Engineer: An arginine stands among acidic side chains on a helical face of our target, a stress-response A/B barrel domain-containing protein from Eurotiales.

The target sequence is: MGIIHIVMIEFKAEVTTEQIEDVYSRHLALKDLCVRSDSKKPYITNQMAGKDISVENLSGGFTHIFIEEFDNIEDRNYYLKEDSAHAEFGKVVENLVKSAQVNDFIPGGI

The starting nanobody is: QVQLVESGGGLVQAEGSLRLSCLVSGDVPVIALMGWYRQAPGKQREFVARIAKDGSTNYADSVRGRFTISKDNSKKTLYLQMGSLQPEDTAVYYCRLLSLDDYWGQGTQVTVSS

Backbone model:
């Protein structure tokens, strides 16, 4: 049962386009850098990111979206709690973020 | 010890072409992403192009269609084929290798004359 992890970000006013491109690059790298400690195998099954292009004025002030997919809840939990590459990514992003919203779901869940 | 060495920069006429190379020396346990960045005098360094481990590429809008990023894993070399060069492309070009650590080359100067 796959898990979709969605992070929506509003960057601080002083954050530059180059800093945002760096965040995209580091996020893209996580698919290869995030491995389980025991198997040394990657466990992020898909990822995507982008700038909001919605037109309904319902974005809540968030302008950038970052998404990871996992095969199961155990991998999602490892990513959030144990993965050192994710932790380093978090340190870089934390200093740039004005606000963030996180939503996780299983496709088709109600 | 990981080092990135750029080469292929120089002076070129507008509408000309250059090919930049970036040789990776040393052992890198995971090469997740490599890319090219540039910095013109008085400006912040900006993204030019990147290539992921799976071969997928991305380009800054200002170079899309004119520049091509590629790599040769057997030679541990990243390339940037630059075509239709304009004076606005004048900058120091830097190679980046993003792994667990973030590695940068020393840069190579590209100067495009009109």
């Amino acid at each position: 049962m796959g898990i979709i992890h969605i992070v929506m970000i509003e960057f601080k006013a002083e954050v530059t386009t180059e800093q945002i491109e760096d965040v995209y690059s580091r996020h893209l790298a996580l698919k290869d850098l995030c491995v389980r400690s025991d198997s040394k195998k990657p466990y992020i099954t898909n990822q995507m990111a982008g700038k909001d292009i919605s037109v309904e004025n319902l974005s809540g002030g968030f302008t950038h979206i970052f998404i990871e997919e996992f095969d199961n809840i155990e991998d999602r939990n490892y990513y959030l709690k144990e993965d050192s590459a994710h932790a380093e990514f978090g340190k870089v992003v934390e200093n740039l973020v004005k606000s963030a919203q996180v939503n996780d779901f299983i496709p088709g869940g109600i | 010890q990981v080092q990135l060495v750029e080469s292929g920069g120089g002076l070129v006429q507008a509408e000309g072409s250059l090919r930049l190379s970036c040789l990776v020396s040393g052992d890198v346990p995971v090469i997740a992403l490599m890319g090219w960045y540039r910095q013109a005098p008085g400006k912040q360094r900006e993204f030019v192009a990147r290539i992921a481990k799976d071969g997928s590429t991305n380009y800054a809008d200002s170079v899309r269609g004119r520049f091509t990023i590629s790599k040769d894993n057997s030679k541990k070399t990243l390339y940037l084929q630059m075509g239709s060069l304009q004076p606005e492309d004048t900058a120091v070009y830097y190679c980046r290798l993003l792994s667990l650590d973030d590695y940068w080359g020393q840069g190579t100067q590209v100067t495009v004359s009109s």

How do they meet?

Analyst: All structures and outcomes here come from computational prediction, and real binding may differ. Numbering runs sequentially along each chain, with no antibody scheme. That arginine, target R26, pairs with binder D102, while target E21 and D22 pair with binder R50 and R96. Further along the helix, the binder's CDR1 lies against target L28, A29, D32 and L33. Each step changes the template, meaning the best design so far.

Engineer: Is this binder improved by A to L at position 32?

Analyst: It appears not; predicted binding worsens sharply. Binder A32, in CDR1, rests against target A29 and L33, and with leucine no reliable bound arrangement emerges. There may be room for little more than a methyl group.

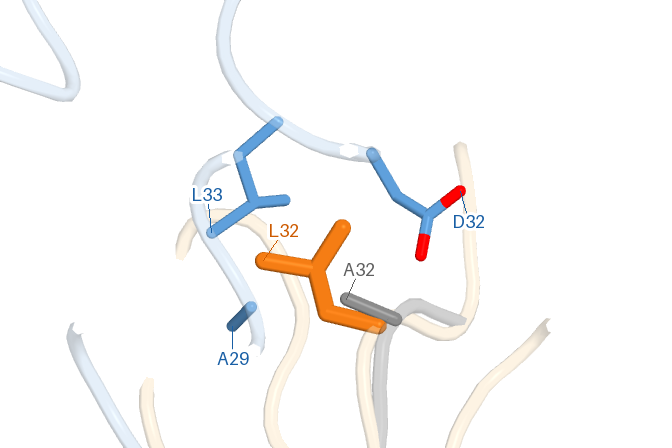
A to L at position 32, laid onto the template's pose, with the old side chain gray, the new one orange and target A29, D32 and L33 blue. These views use one predicted model apiece and draw its polar contacts as dashes; the description keeps to bonds found in a majority of the models.

Engineer: Does R to Y at position 96 compromise binding relative to the template?

Analyst: Yes, severely, in the prediction. Binder R96, in CDR3, forms a salt bridge with target D22, though it also lies near the positive R26. The tyrosine variant cannot be placed with confidence, which suggests the bridge outweighs that repulsion.

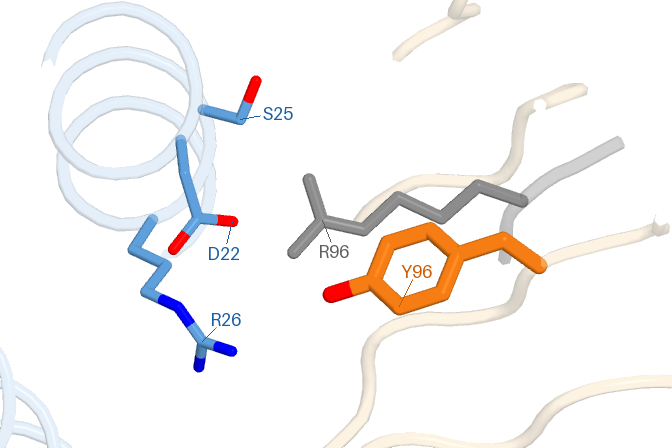
R to Y at position 96, with target D22, S25 and R26.

Engineer: Is A to Y at position 52 an upgrade?

Analyst: No, it's a large predicted downgrade. Binder A52, in CDR2, only grazes target L28, and with tyrosine the complex becomes uncertain. The ring is probably too bulky for the space.

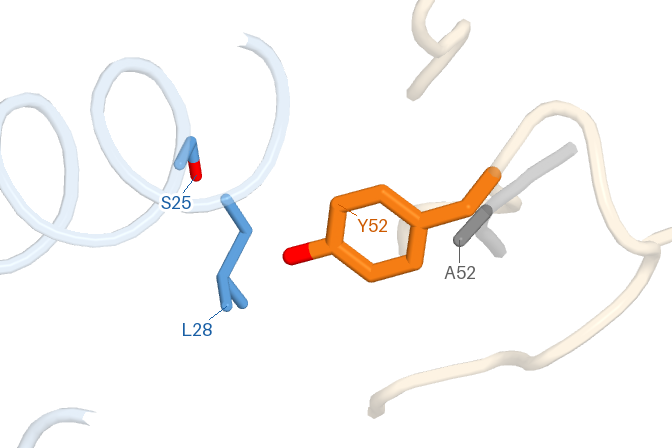
A to Y at position 52, with target S25 and L28.

Engineer: Characterise the effect of L to Y at position 98.

Analyst: Unfavourable: modelled binding suffers greatly. Binder L98, in CDR3, lies against target S25, R26 and A29. Tyrosine adds a hydrogen bond to S25 but leaves R26, while binder V30 loses target D32 and binder A32 loses target A29. The longer side chain may be levering CDR1 away.

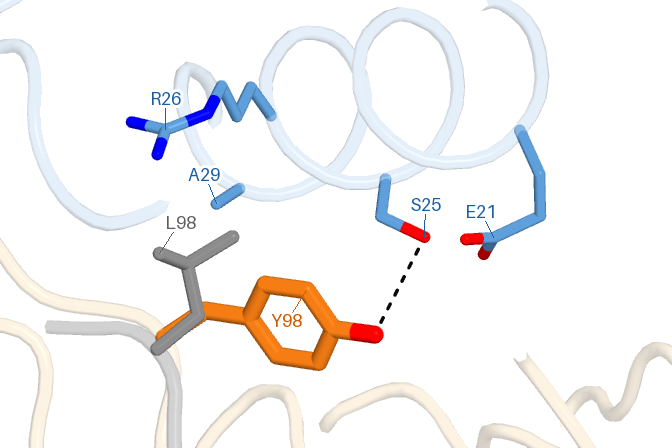
L to Y at position 98, with target E21, S25, R26 and A29.

Engineer: Do A to K at position 32 and R to H at position 96 make the binder stickier?

Analyst: No, it's predicted to be far less sticky, with no dependable placement. Lysine may crowd target A29 and L33, and the shorter, mostly neutral histidine is a poor partner for target D22. Either change could be responsible.

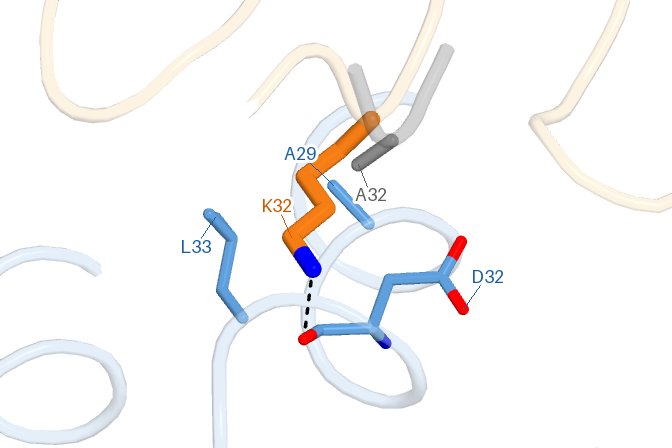
A to K at position 32, with target A29, D32 and L33.

Engineer: Is the binder improved by A to T at position 32 with R to P at position 96?

Analyst: It appears not; computed binding falls steeply, and the pose is unreliable. Threonine puts a branched side chain where alanine meets target A29 and L33. Proline removes the charge facing target D22 and may distort the backbone. Their effects can't be separated.

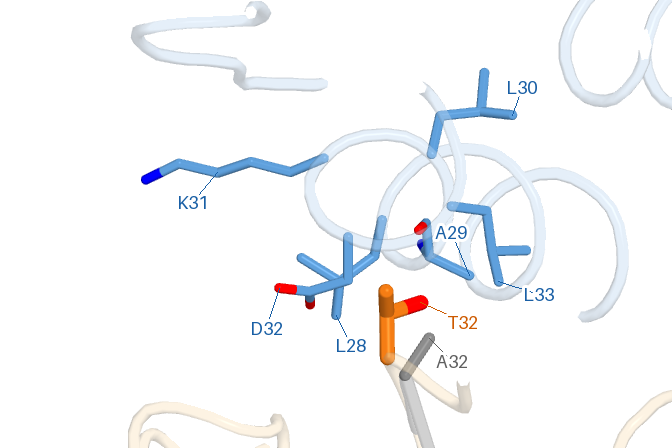
A to T at position 32, laid onto the template's pose beside target L28 through L33.

Engineer: Does K to D at position 53 compromise binding?

Analyst: Yes, the expected loss is large. Binder K53, in CDR2, leans on target D32. Aspartate would set one negative charge beside another, a plausible reason why the variant finds no convincing fit.

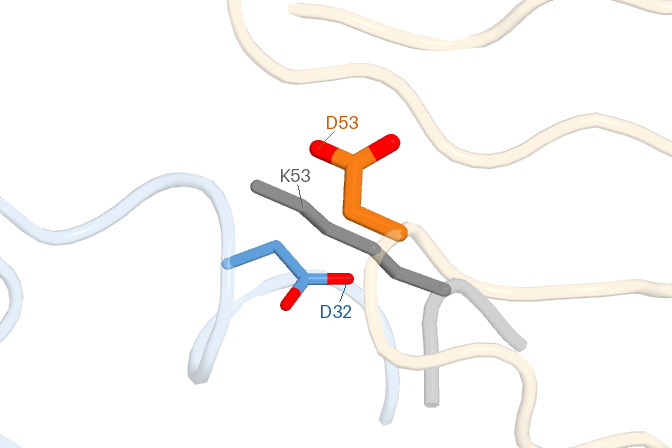
K to D at position 53, with target D32.

Engineer: Is A to K at position 32 with S to I at position 99 an upgrade?

Analyst: No, it's a steep predicted downgrade, without a trustworthy pose. Binder A32 sits against target A29 and L33, while binder S99 only brushes L33. Crowding at position 32 would fit again, but isoleucine may contribute.

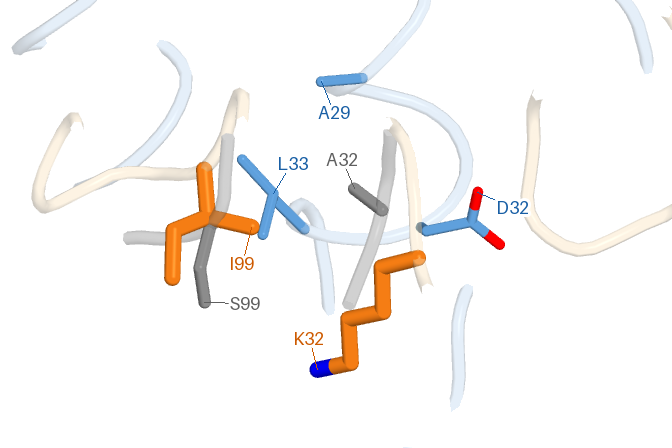
A to K at position 32 and S to I at position 99, laid onto the template's pose near target A29, D32 and L33.

Engineer: Characterise V to I at position 28 together with V to S at position 30.

Analyst: Unfavourable: predicted binding suffers. Binder position 28 makes no lasting target contact with either side chain. Binder V30 touches target D32 and L33, whereas serine hardly reaches L33. Reduced packing is a plausible cause, though neither change is isolated.

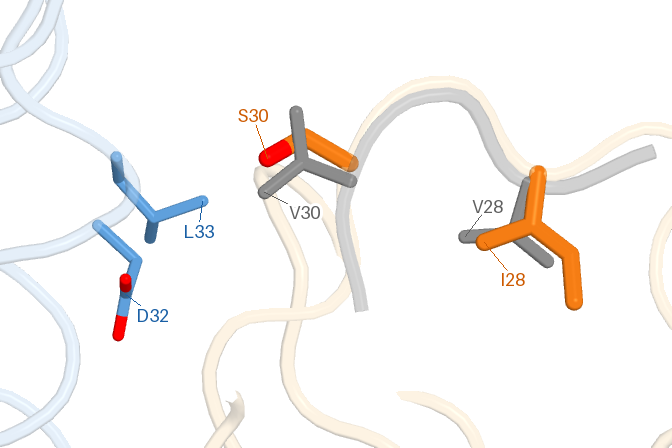
V to S at position 30 and V to I at position 28, with target D32 and L33.

Engineer: Does D to Q at position 102 make the binder stickier?

Analyst: No, far less sticky, as modelled. Binder D102, in CDR3, bridges to target R26 while lying close to the negative D22. Neutral glutamine would remove both attraction and repulsion, and the complex becomes uncertain, so the attraction seems to matter more.

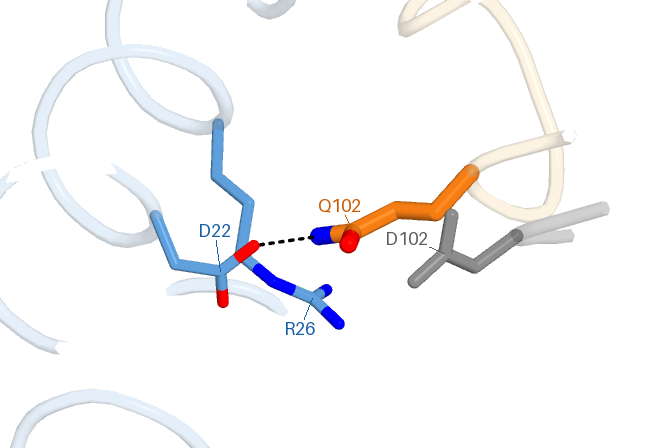
D to Q at position 102, with target D22 and R26.

Engineer: Is the binder improved by R to E at position 96?

Analyst: It appears not; predicted binding is much worse, with no settled pose. Glutamate might suit target R26, but it would replace the bridge to target D22 with repulsion. Every replacement so far lacks arginine's firm positive charge, which may be the common problem.

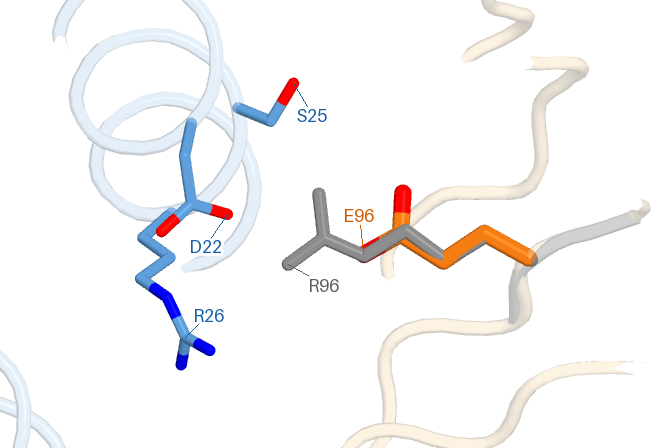
R to E at position 96, laid onto the template's pose near target D22, S25 and R26.

Engineer: Does R to K at position 50 compromise binding?

Analyst: Yes, heavily, by prediction. Binder R50, in CDR2, forms a salt bridge with target E21 and a hydrogen bond with S25. Lysine keeps the charge, yet yields no credible complex. Reaching both partners probably takes arginine's broad guanidinium group.

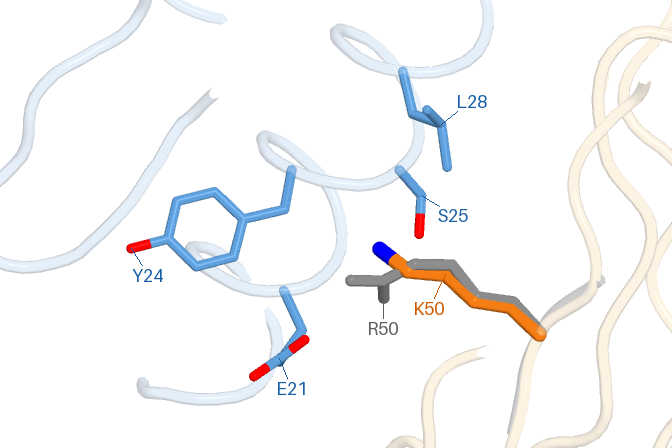
R to K at position 50, laid onto the template's pose near target E21, Y24, S25 and L28.

Engineer: Is N to G at position 58 with L to I at position 98 an upgrade?

Analyst: Yes, it's a predicted upgrade, and both changes enter the template. Binder position 58 has no consistent target contact before or after. I98 keeps target S25 and A29, though not R26 here. Binder E46 now meets target E18, while binder V30 leaves target D32 and L33. The binder may be seating itself differently, but neither change alone can be credited.

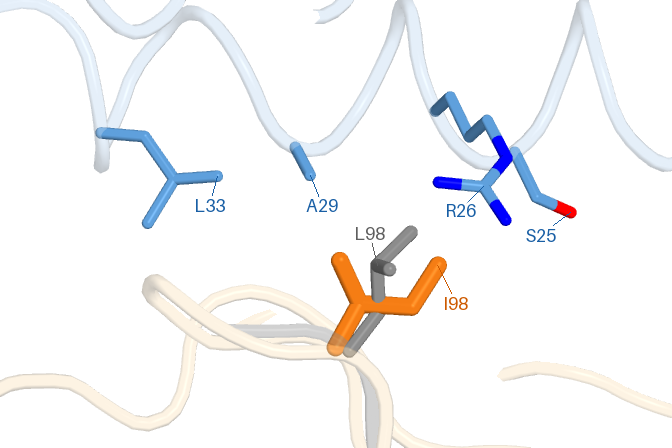
L to I at position 98, with target S25, R26, A29 and L33.

Engineer: Characterise the effect of S to F at position 99.

Analyst: Unfavourable: computed binding suffers badly. Serine skims target L33, and phenylalanine makes fuller contact with it. That looks like useful hydrophobic packing, so the contacts don't explain the loss.

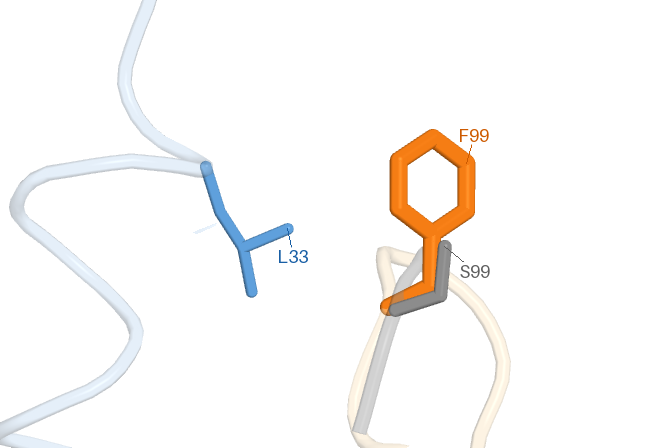
S to F at position 99, with target L33.

Engineer: Does D to K at position 101 make the binder stickier?

Analyst: Yes, it's predicted to be stickier, and K101 joins the template. Neither side chain at this CDR3 position holds a target contact. Elsewhere, binder Y37 settles against target E21, and binder E46 stops packing against target E18. A more positive binder may suit this acidic face at a distance, though that is an inference.

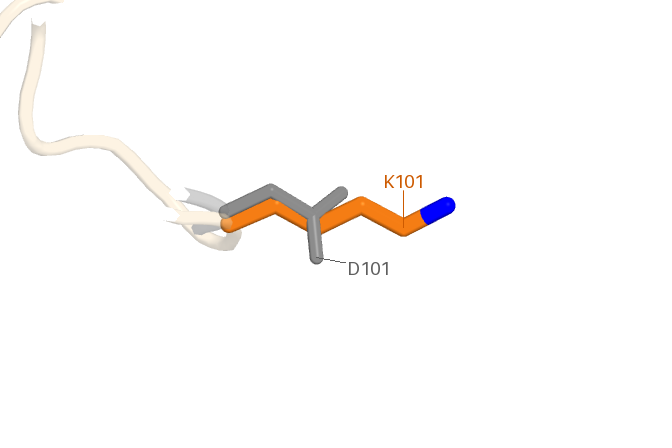
D to K at position 101, with no target residue close enough to draw.

Engineer: Is the binder improved by D to E at position 102?

Analyst: It appears not; modelled binding worsens. Both acids form the salt bridge with target R26, so the contacts leave this unexplained. Glutamate's extra length and flexibility may carry a cost.

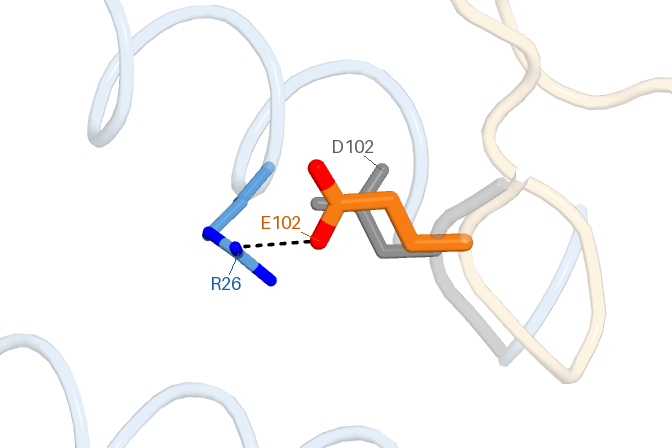
D to E at position 102, with target R26.

Engineer: Does K to H at position 53 compromise binding?

Analyst: No, it roughly matches the template in the prediction. Histidine stays against target D32 and adds a hydrogen bond to it, while binder I98 loses the contact with target R26 that it has in the current template. Gain and loss may cancel, and K53 stays.

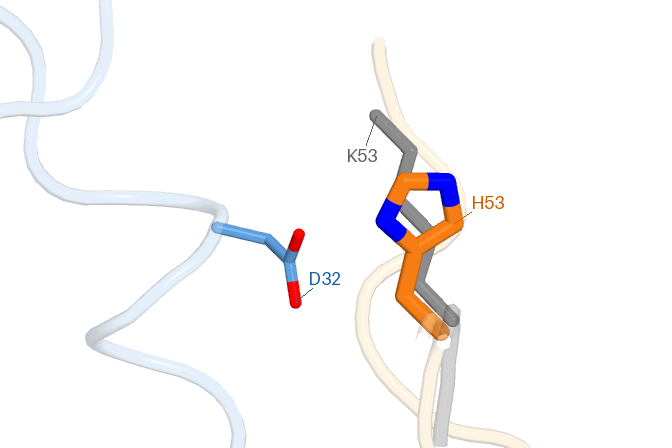
K to H at position 53, with target D32.

Engineer: Is I to L at position 98 with D to E at position 102 an upgrade?

Analyst: No, it's a large predicted downgrade. Where binder I98 covers target S25, R26 and A29, leucine meets L28 and A29. Binder E102 no longer holds target R26, and binder Y37 loses its packing with target E21, although binder E46 escapes the like charge of target E18. Glutamate alone costs less and keeps its bridge, suggesting that isoleucine helps hold CDR3 in place.

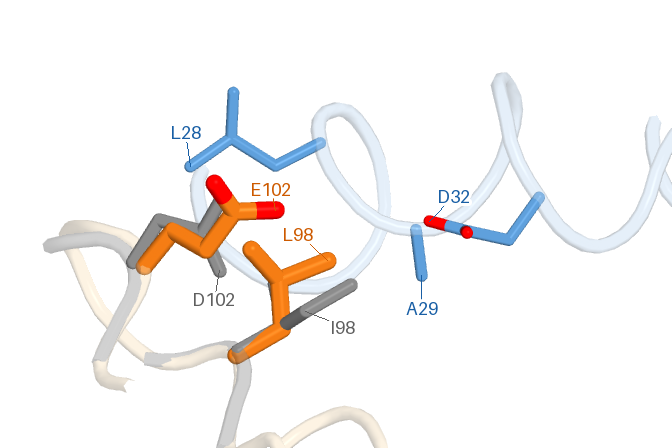
I to L at position 98 and D to E at position 102, with the old binder laid onto the new pose near target L28, A29 and D32.

Engineer: Which design comes out best?

Analyst: The one carrying N to G at position 58, L to I at position 98 and D to K at position 101. It is predicted to bind far better than the starting nanobody, and its interface is modelled with confidence.

Its sequence is: QVQLVESGGGLVQAEGSLRLSCLVSGDVPVIALMGWYRQAPGKQREFVARIAKDGSTGYADSVRGRFTISKDNSKKTLYLQMGSLQPEDTAVYYCRLISLKDYWGQGTQVTVSS

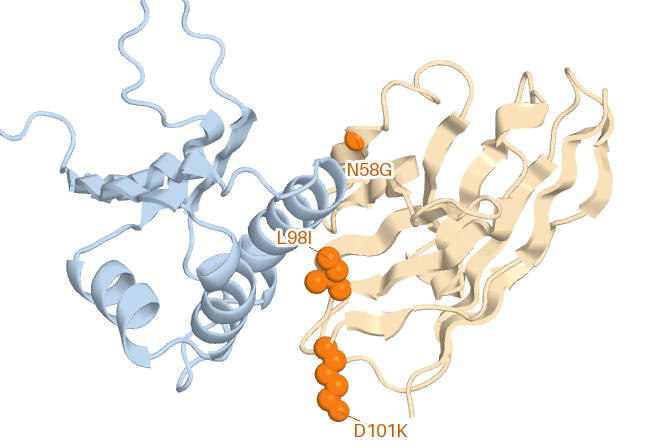
The whole final complex, with the target pale blue, the binder pale orange and the side chains that differ from the start as orange spheres.

Engineer: What does this target want from a binder?

Analyst: The predictions favour charged partners of a particular shape: arginine at binder position 50 for target E21 and S25, arginine at 96 for D22, and aspartate at 102 for R26. Lysine or histidine at 53 suits target D32, and lysine is preferred over aspartate at 101.

They also favour compact packing along the helix, with alanine at binder position 32 against target A29 and L33, and isoleucine at 98, in a design that also carries G58, across target S25, R26 and A29. Binder L33 meets target L28, and framework Y37 and F47 meet target E21, though no step tests them.

They weigh against bulk at binder positions 32, 52, 98 and 99, acids at 53 and 96, and giving up a salt bridge. Even changes that keep the charge, to lysine at 50 or glutamate at 102, are expected to weaken binding.